Mutating a nanobody against a pyrrolo-quinoline quinone repeat protein

The target is a pyrrolo-quinoline quinone repeat domain-containing protein from Chloroflexota.

Target sequence: MSGSVYIGSEDFTLRAFDSATGTPLWSYLTGGQVLGGPTATSSAVYFGSNDNNVYALDASTGANLWTVDRQRKWDTFGPENKRDYCR

Starting nanobody, numbered sequentially along the chain: QVQLQESGGGLVQSGGSLRLSCAASRNISSLHVVGWYRQAPGNQRELVASINSDDGTFYVDSVKGRFTISRDIAENTVYLQMNSLNPEDTAVYYCKGSKRGGRFVDSYWGKGTQVTVSS

This is the structural model for those sequences.
């Protein structure tokens, strides 16, 4: 089973704790409140934030693997030429 | 270590406006998010508005359309323009800056500035 627990917070963070001891392992700051429940695998944690992004983090370190804007639409791609994303 | 200092609070009549400033001791672009919070007597401190490093903003429903958060990187300052104030906006307003540290998030609070809105 997973050795870690992941908790989103109104303080804009996703936090990881050791499931056996409650010892804090890492935290990751987003630009908005993290109110939903994260989804985790053995290698990654996925969650949404009120900053309108979806995040994927390394489960062991909290390092960002990728971030995507969940409200981005095809017709809002400007000079940045970003790819279309699902909402 | 970032130090934050709020200013611009005071007494204003209902319907009036105030602009709060949150001055940072170091480059504010190093902060991934800056938020304004408020605490009225007997209540918990609550988020009012935030701005992130991409200038994305968030407002709670009670202030949408009335408050505007912005930042001036050259001045190391984040502003909260508060329009159409009403007595329910009376509170101590706090600035909070946060950044990603090593394994953990680093957060910094200002000491607060009083906003009082009379009827």
């Amino acid at each position: 089973m997973s050795g870690s627990v992941y908790i989103g917070s109104e303080d804009f963070t996703l936090r990881a704790f050791d499931s056996a001891t409650g010892t804090p392992l890492w935290s990751y700051l987003t630009g908005g409140q993290v109110l939903g429940g994260p989804t985790a695998t053995s290698s990654a944690v996925y969650f949404g934030s009120n900053d309108n992004n979806v995040y994927a983090l390394d489960a062991s370190t909290g390092a960002n693997l990728w971030t995507v804007d969940r409200q981005r639409k095809w017709d809002t791609f400007g000079p940045e030429n970003k790819r279309d994303y699902c909402r | 270590q970032v130090q934050l200092q709020e200013s611009g609070g005071g007494l204003v009549q209902s319907g009036g406006s105030l602009r709060l400033s949150c001055a940072a001791s170091r480059n504010i672009s190093s902060l991934h998010v800056v938020g304004w919070y408020r605490q009225a007597p007997g209540n918990q401190r609550e988020l009012v508005a935030s701005i992130n490093s991409d200038d994305g903003t968030f407002y709670v429903d009670s202030v949408k359309g009335r408050f505007t958060i912005s930042r001036d990187i050259a001045e190391n300052t984040v502003y909260l323009q508060m329009n159409s104030l009403n007595p329910e906006d009376t509170a101590v307003y706090y600035c909070k800056g946060s950044k990603r540290g090593g394994r953990f998030v680093d957060s910094y609070w200002g000491k607060g500035t009083q906003v009082t809105v009379s009827s």

All structures and binding effects described here are computed, not measured.

1. What does Arg100Ile/Val105Asn, in the binder's CDR3 loop, do to the starting design? Result: Predicted binding is weaker. Originally, binder Arg100 hydrogen-bonds to target Tyr28 and the Leu29 backbone, while binder Val105 lies against target Thr13, Ser27, Tyr28 and Leu29. The variant cannot be placed reliably, so lost hydrogen bonds and lost nonpolar contact are only possible explanations. The start remains the working design.

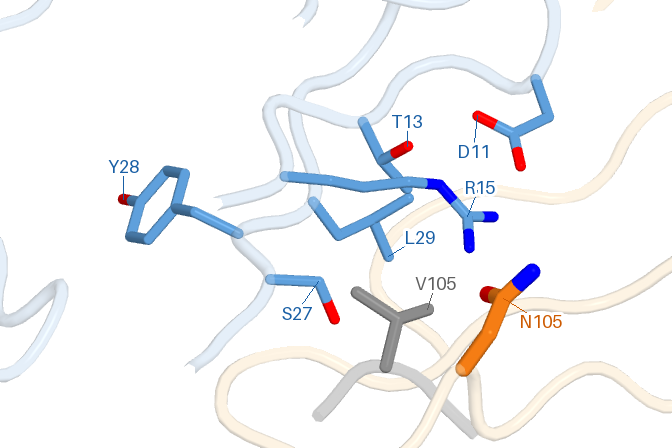
Val105Asn overlaid on the earlier pose near target Ser27, Tyr28 and Leu29, with the old side chain gray, the new one orange and target residues blue. Dashes in these pictures mark polar contacts in a single prediction; the discussion ignores those that don't recur across predictions.

2. How does Phe58Ser/Phe104Ser, which removes rings from CDR2 and CDR3, fare? Result: The calculation disfavors it and finds no dependable pose. Binder Phe104 had covered target Pro24, Leu25 and Trp26, whereas binder Phe58 only grazed target Gln33 and Asn50. Losing Phe104 is the likelier cause, though the pair does not isolate it.

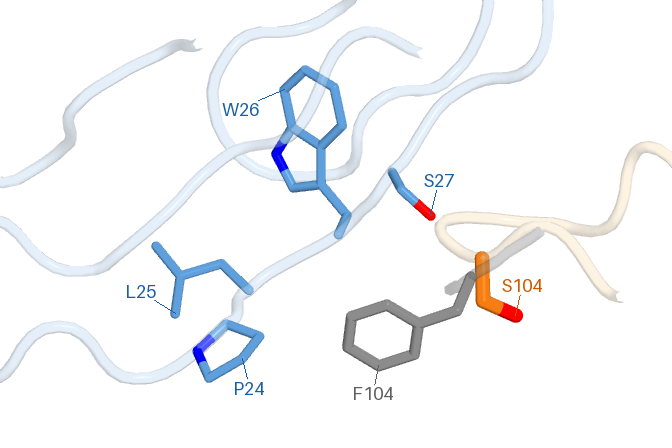
Phe104Ser overlaid on the earlier pose, beside target Pro24, Leu25 and Trp26.

3. What follows from adding a negative charge to CDR3 with Ser107Glu? Result: Predicted binding is stronger. The serine had no lasting contact, but glutamate forms a salt bridge with target Arg15, which apparently outweighs repulsion from nearby target Asp11. This variant becomes the working design.

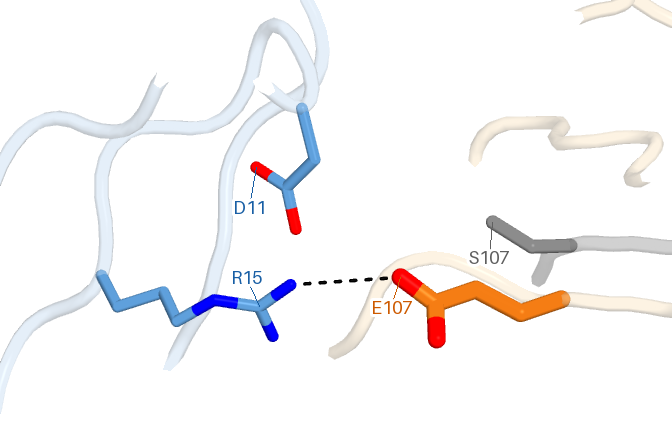
Ser107Glu with target Asp11 and Arg15.

4. What happens when Lys96His/Glu107Trp puts two rings into CDR3? Result: Predicted binding is much weaker, with no reliable pose. Binder Lys96 had paired with target Asp11, and binder Glu107 with target Arg15. Mostly neutral histidine and bulky, uncharged tryptophan probably cannot replace these salt bridges.

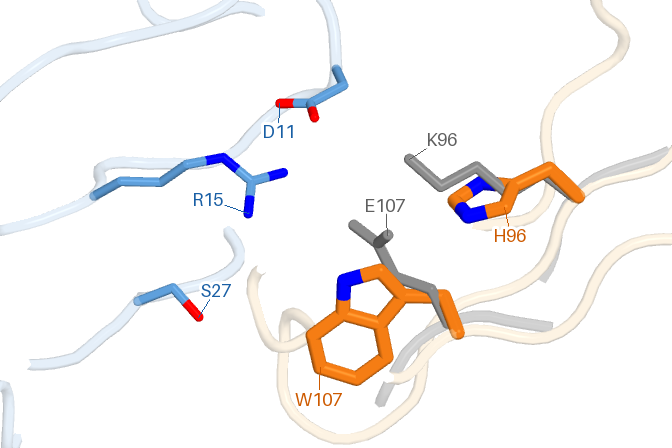
Lys96His/Glu107Trp overlaid on the earlier pose, near target Asp11 and Arg15.

5. How does the CDR3 variant Lys99Asn/Phe104Leu compare? Result: It is disfavored by the calculation. Binder position 99 only brushes target Leu29 with either residue. Binder Leu104 still meets target Trp26 but loses Pro24 and Leu25, suggesting that this patch needs a broad ring. A new hydrogen bond from binder Arg103 to the backbone of target Leu25 is evidently not enough to compensate.

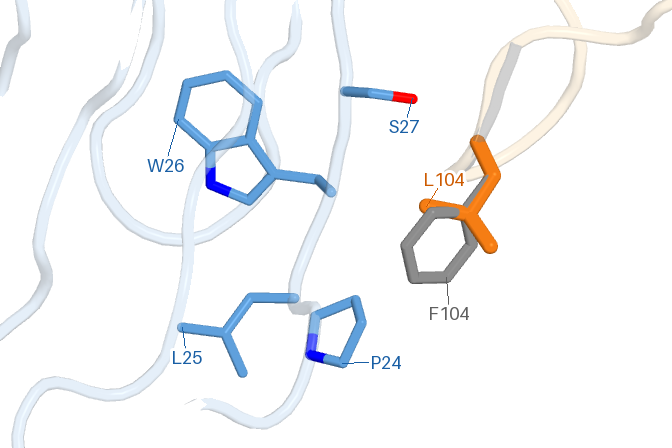
Phe104Leu with target Pro24, Leu25 and Trp26.

6. What is the effect of Val33Ala/Phe58Tyr, in CDR1 and CDR2? Result: Computed binding is far weaker, and the pose is uncertain. In the working design, binder Val33 touches target Phe12 and Leu29, and binder Phe58 touches target Phe12 and Gln33. Alanine may leave a hydrophobic gap, or the tyrosine hydroxyl may fit poorly.

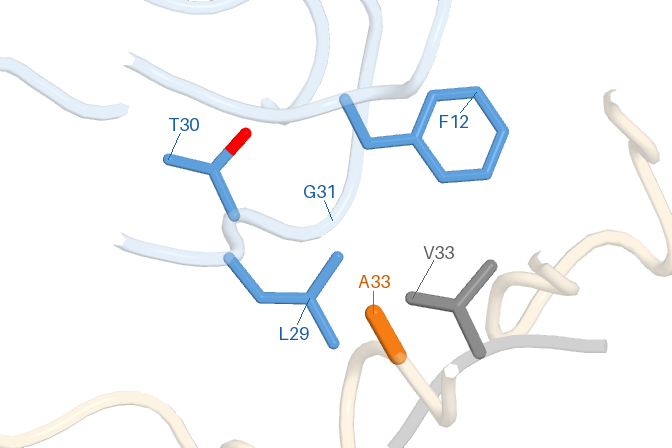
Val33Ala with target Phe12 and Leu29.

7. How does the calculation treat His32Ile/Asp106Glu, in CDR1 and CDR3? Result: It favors the pair, and both mutations join the working design. Binder Ile32 rests against target Leu29 as histidine did, and may suit that aliphatic neighbor better. Neither acid at binder position 106 makes a stable contact, while binder Asn52 gains contact with target Gly31. Neither mutation can be credited alone.

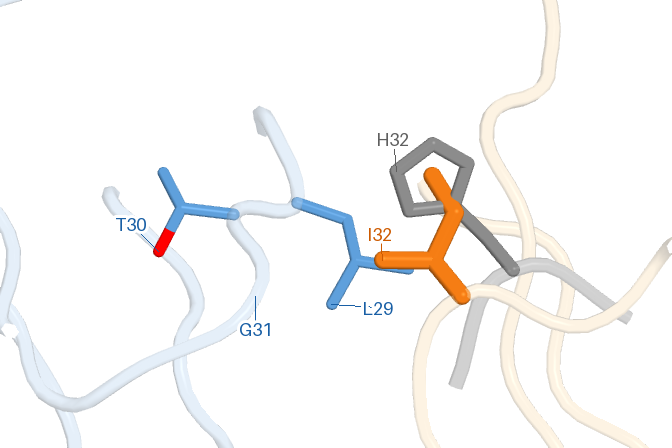
His32Ile with target Leu29, Thr30 and Gly31.

8. What comes of changing two CDR3 neighbors with Phe104Val/Val105Asn? Result: The calculation strongly disfavors the variant and cannot settle on a pose. The original pair spans the target from Pro24 to Leu29. A smaller side chain followed by a polar one probably covers this largely nonpolar stretch poorly.

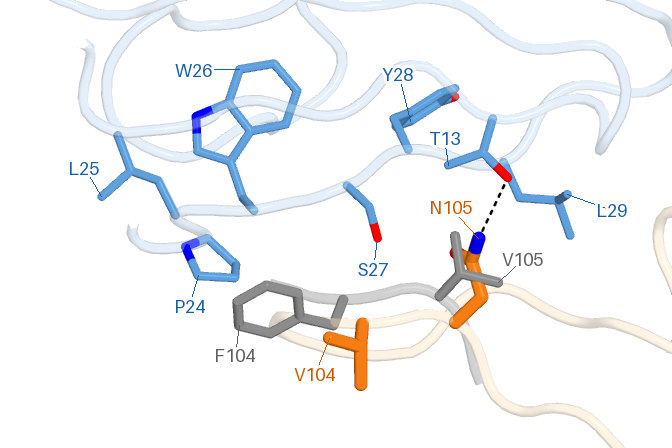
Phe104Val/Val105Asn along target Pro24 through Leu29.

9. Which way does Phe58Thr/Lys99Arg, in CDR2 and CDR3, move the prediction? Result: Predicted binding is stronger, and both mutations are carried forward. Binder Thr58 gives up target Phe12 and only skims Gln33, while binder position 99 stays marginal to target Leu29. Binder Asn52 shifts its packing from target Gly31 to Phe12, which binder Ser50 leaves. These contacts do not clearly explain the gain.

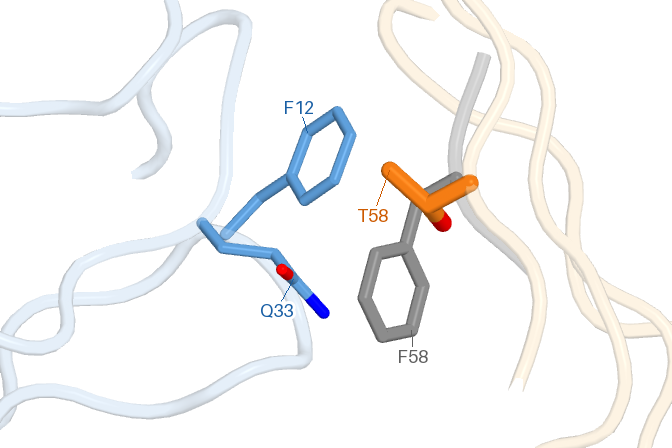
Phe58Thr with target Phe12 and Gln33.

10. What does enlarging a CDR1 side chain with Ile32Phe do? Result: Modelled binding is weaker. The ring keeps target Leu29 and also reaches Thr30 and Gly31. Binder Val33 and Ser50 gain contacts too, although binder Asn52 loses target Phe12. The bulk may disturb the local fit, but the contacts give no clear cause.

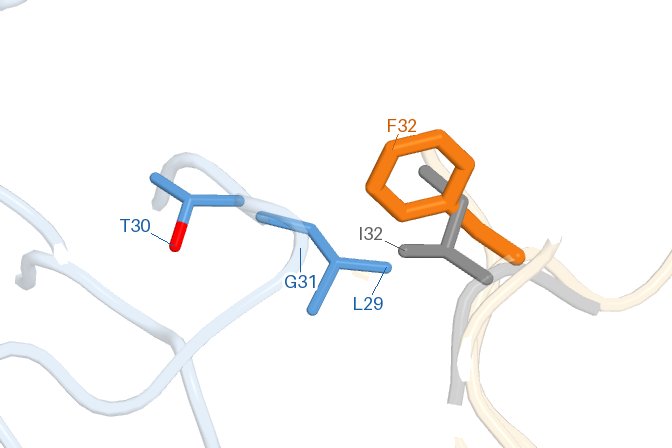
Ile32Phe with target Leu29, Thr30 and Gly31.

11. How does Asn52Phe/Ser98Gly, in CDR2 and CDR3, turn out? Result: It is strongly disfavored by the calculation. Binder Phe52 lies against target Phe12, Gly31 and Gly32 but lacks asparagine's hydrogen bond to the Gly31 backbone. Binder Gly98 hardly reaches target Leu29. The pose shifts and binder Lys96 loses its salt bridge to target Asp11; either mutation could be responsible.

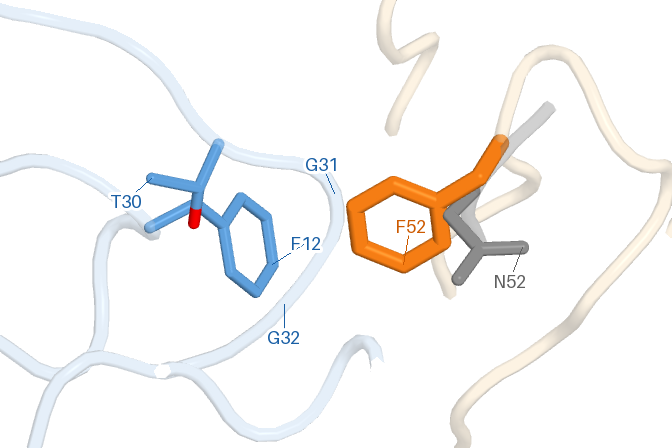
Asn52Phe with target Phe12, Gly31 and Gly32.

12. What is expected of Arg103Ser/Phe104Ile in CDR3? Result: Predicted binding is much weaker. Binder Ser103 keeps the backbone hydrogen bond with target Ser27 but loses arginine's contact with target Trp26. Binder Ile104 reaches target Trp26 without Pro24 or Leu25. Backbone pairing seems insufficient without the surrounding side-chain contact.

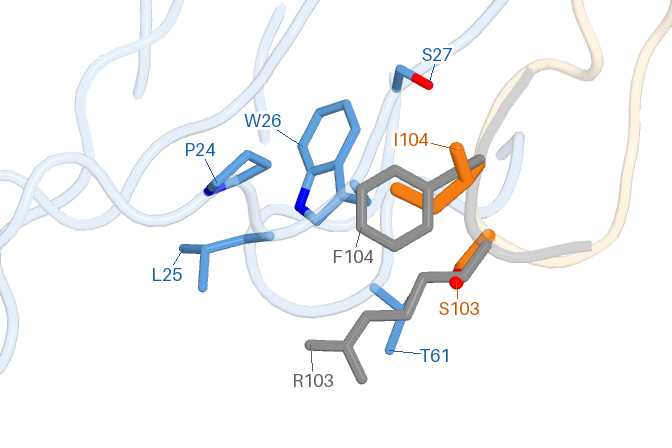
Arg103Ser/Phe104Ile with target Pro24 through Ser27.

13. Where does the CDR3 pair Lys96Arg/Glu107Thr stand against the working design? Result: The calculation disfavors it. Binder Arg96 remains positive yet scarcely meets target Asp11, and binder Thr107 has no steady partner in place of target Arg15. The loss of both salt bridges is the likely cost.

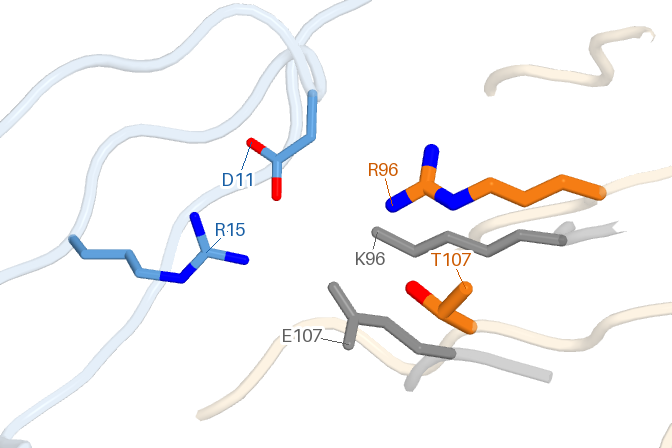
Lys96Arg/Glu107Thr with target Asp11 and Arg15.

14. What does Ser50Tyr/Lys96Leu, in CDR2 and CDR3, produce? Result: Weaker binding is predicted. Binder Tyr50 settles against target Phe12, which serine only grazed, but binder Leu96 cannot pair with target Asp11. The lost salt bridge may outweigh the new aromatic contact.

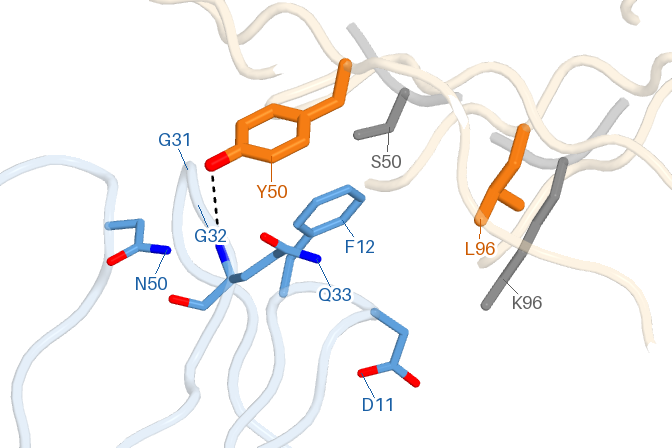
Ser50Tyr/Lys96Leu with target Asp11 and Phe12.

15. How does the design respond to Arg99Tyr/Val105Ser in CDR3? Result: Predicted binding is far weaker. The nanobody adopts a different pose, with Tyr99 making no consistent contact and Ser105 hydrogen-bonding to target Asn64 and Thr67. Valine's former hold on target Ser27, Tyr28 and Leu29 probably helped to position the loop.

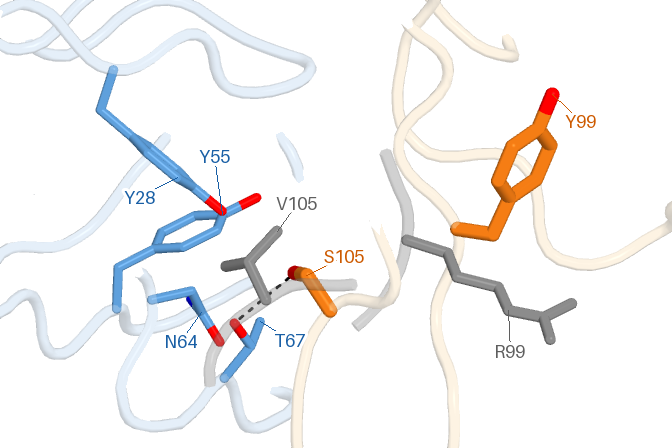
Arg99Tyr/Val105Ser with the old binder overlaid on the new pose, near target Tyr28, Tyr55, Asn64 and Thr67.

16. What does a new CDR3 charge, Ser98Asp, do? Result: The calculation strongly disfavors it. Aspartate contacts target Leu29 as serine did, but a charge against a hydrophobic side chain is probably costly. Binder Lys96 also loses its salt bridge with target Asp11.

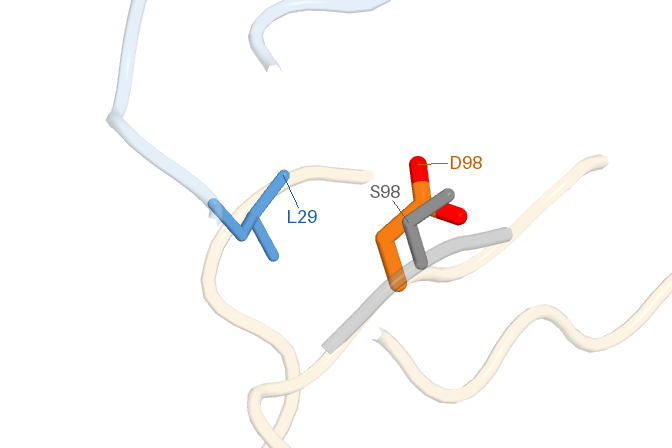
Ser98Asp with target Leu29.

17. What happens when Glu107Ser restores a starting CDR3 residue? Result: Computed binding is weaker. The salt bridge to target Arg15 disappears, as does the one between binder Lys96 and target Asp11. This agrees with variant 3 and suggests that glutamate now supports the whole charged cluster.

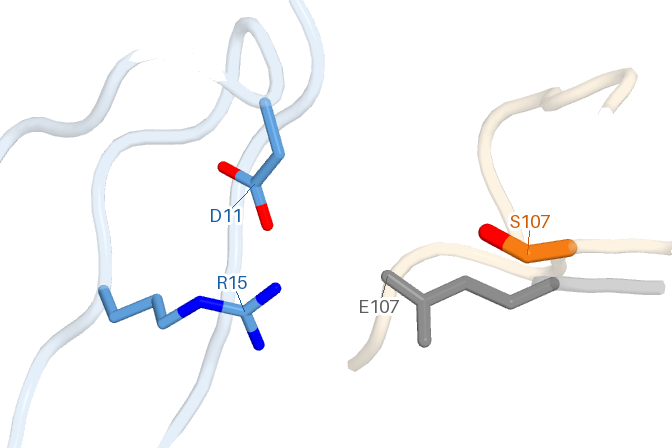
Glu107Ser with target Asp11 and Arg15.

18. How does the combination Arg99Gln/Glu107Ser behave? Result: Predicted binding is weaker than for the working design. Binder Gln99, like arginine, only brushes target Leu29, and the salt bridges to target Asp11 and Arg15 are again lost. Variant 17 suggests that Glu107Ser is enough to explain this.

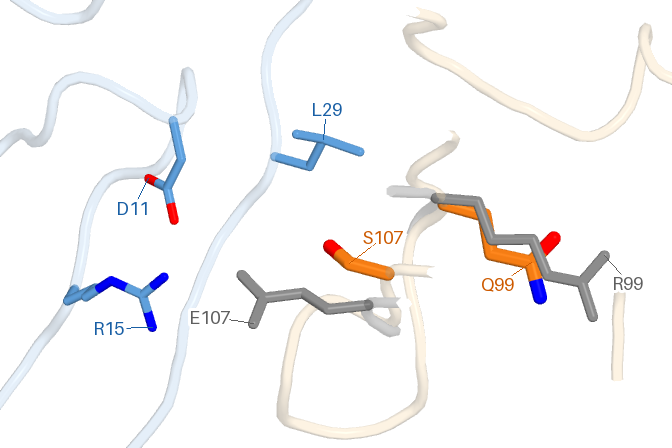
Arg99Gln/Glu107Ser with target Asp11, Arg15 and Leu29.

19. What is the outcome of Arg100Met in CDR3? Result: Predicted binding is much weaker. Methionine lies along target Tyr28 and Leu29 but loses arginine's hydrogen bonds to Tyr28 and the Leu29 backbone. Nonpolar contact apparently cannot replace those bonds or the charge.

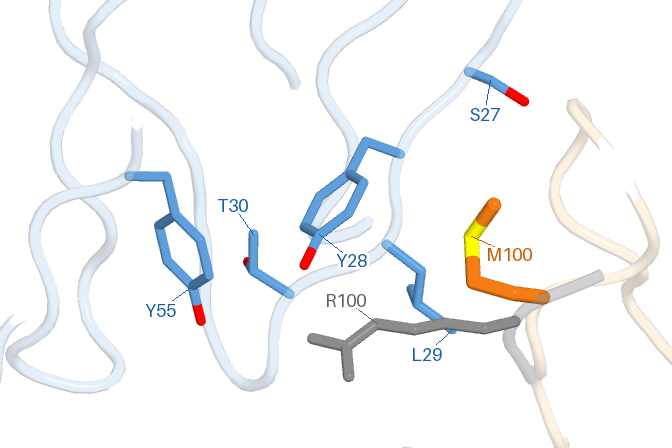
Arg100Met with target Tyr28 and Leu29.

The best design overall is variant 9, which carries His32Ile/Phe58Thr/Lys99Arg/Asp106Glu/Ser107Glu. Its interface is modelled with confidence, and its predicted binding is far stronger than that of the start.

Final sequence: QVQLQESGGGLVQSGGSLRLSCAASRNISSLIVVGWYRQAPGNQRELVASINSDDGTTYVDSVKGRFTISRDIAENTVYLQMNSLNPEDTAVYYCKGSRRGGRFVEEYWGKGTQVTVSS

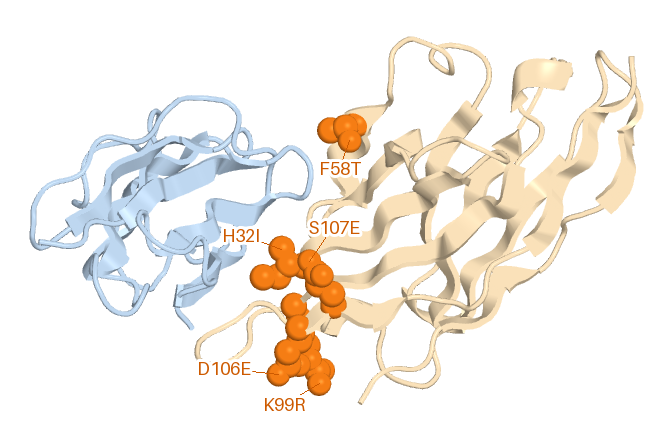
The final complex, with the target pale blue, the binder pale orange and side chains that differ from the start as orange spheres.

The predictions favor a binder whose CDR3 follows the target from Pro24 to Leu29, with backbone hydrogen bonds from binder positions 103 and 105 to target Ser27. They favor arginine at binder position 100 for its hydrogen bonds, a phenylalanine ring at 104 and a nonpolar valine at 105, though the evidence for the last two comes from paired mutations. They also favor complementary charges: binder Glu107 opposite target Arg15 and, again on paired evidence, binder Lys96 opposite target Asp11.

Around target Phe12, Leu29 and Gly31, the favored binder side chains are modest in size: aliphatic Ile32 and Val33, hydrogen-bonding Asn52 and small, neutral Ser98. The predictions argue against phenylalanine at binder position 32, an acid at 98, nonpolar replacements at 100, smaller side chains at 104, polar ones at 105, and mutations that break either salt bridge.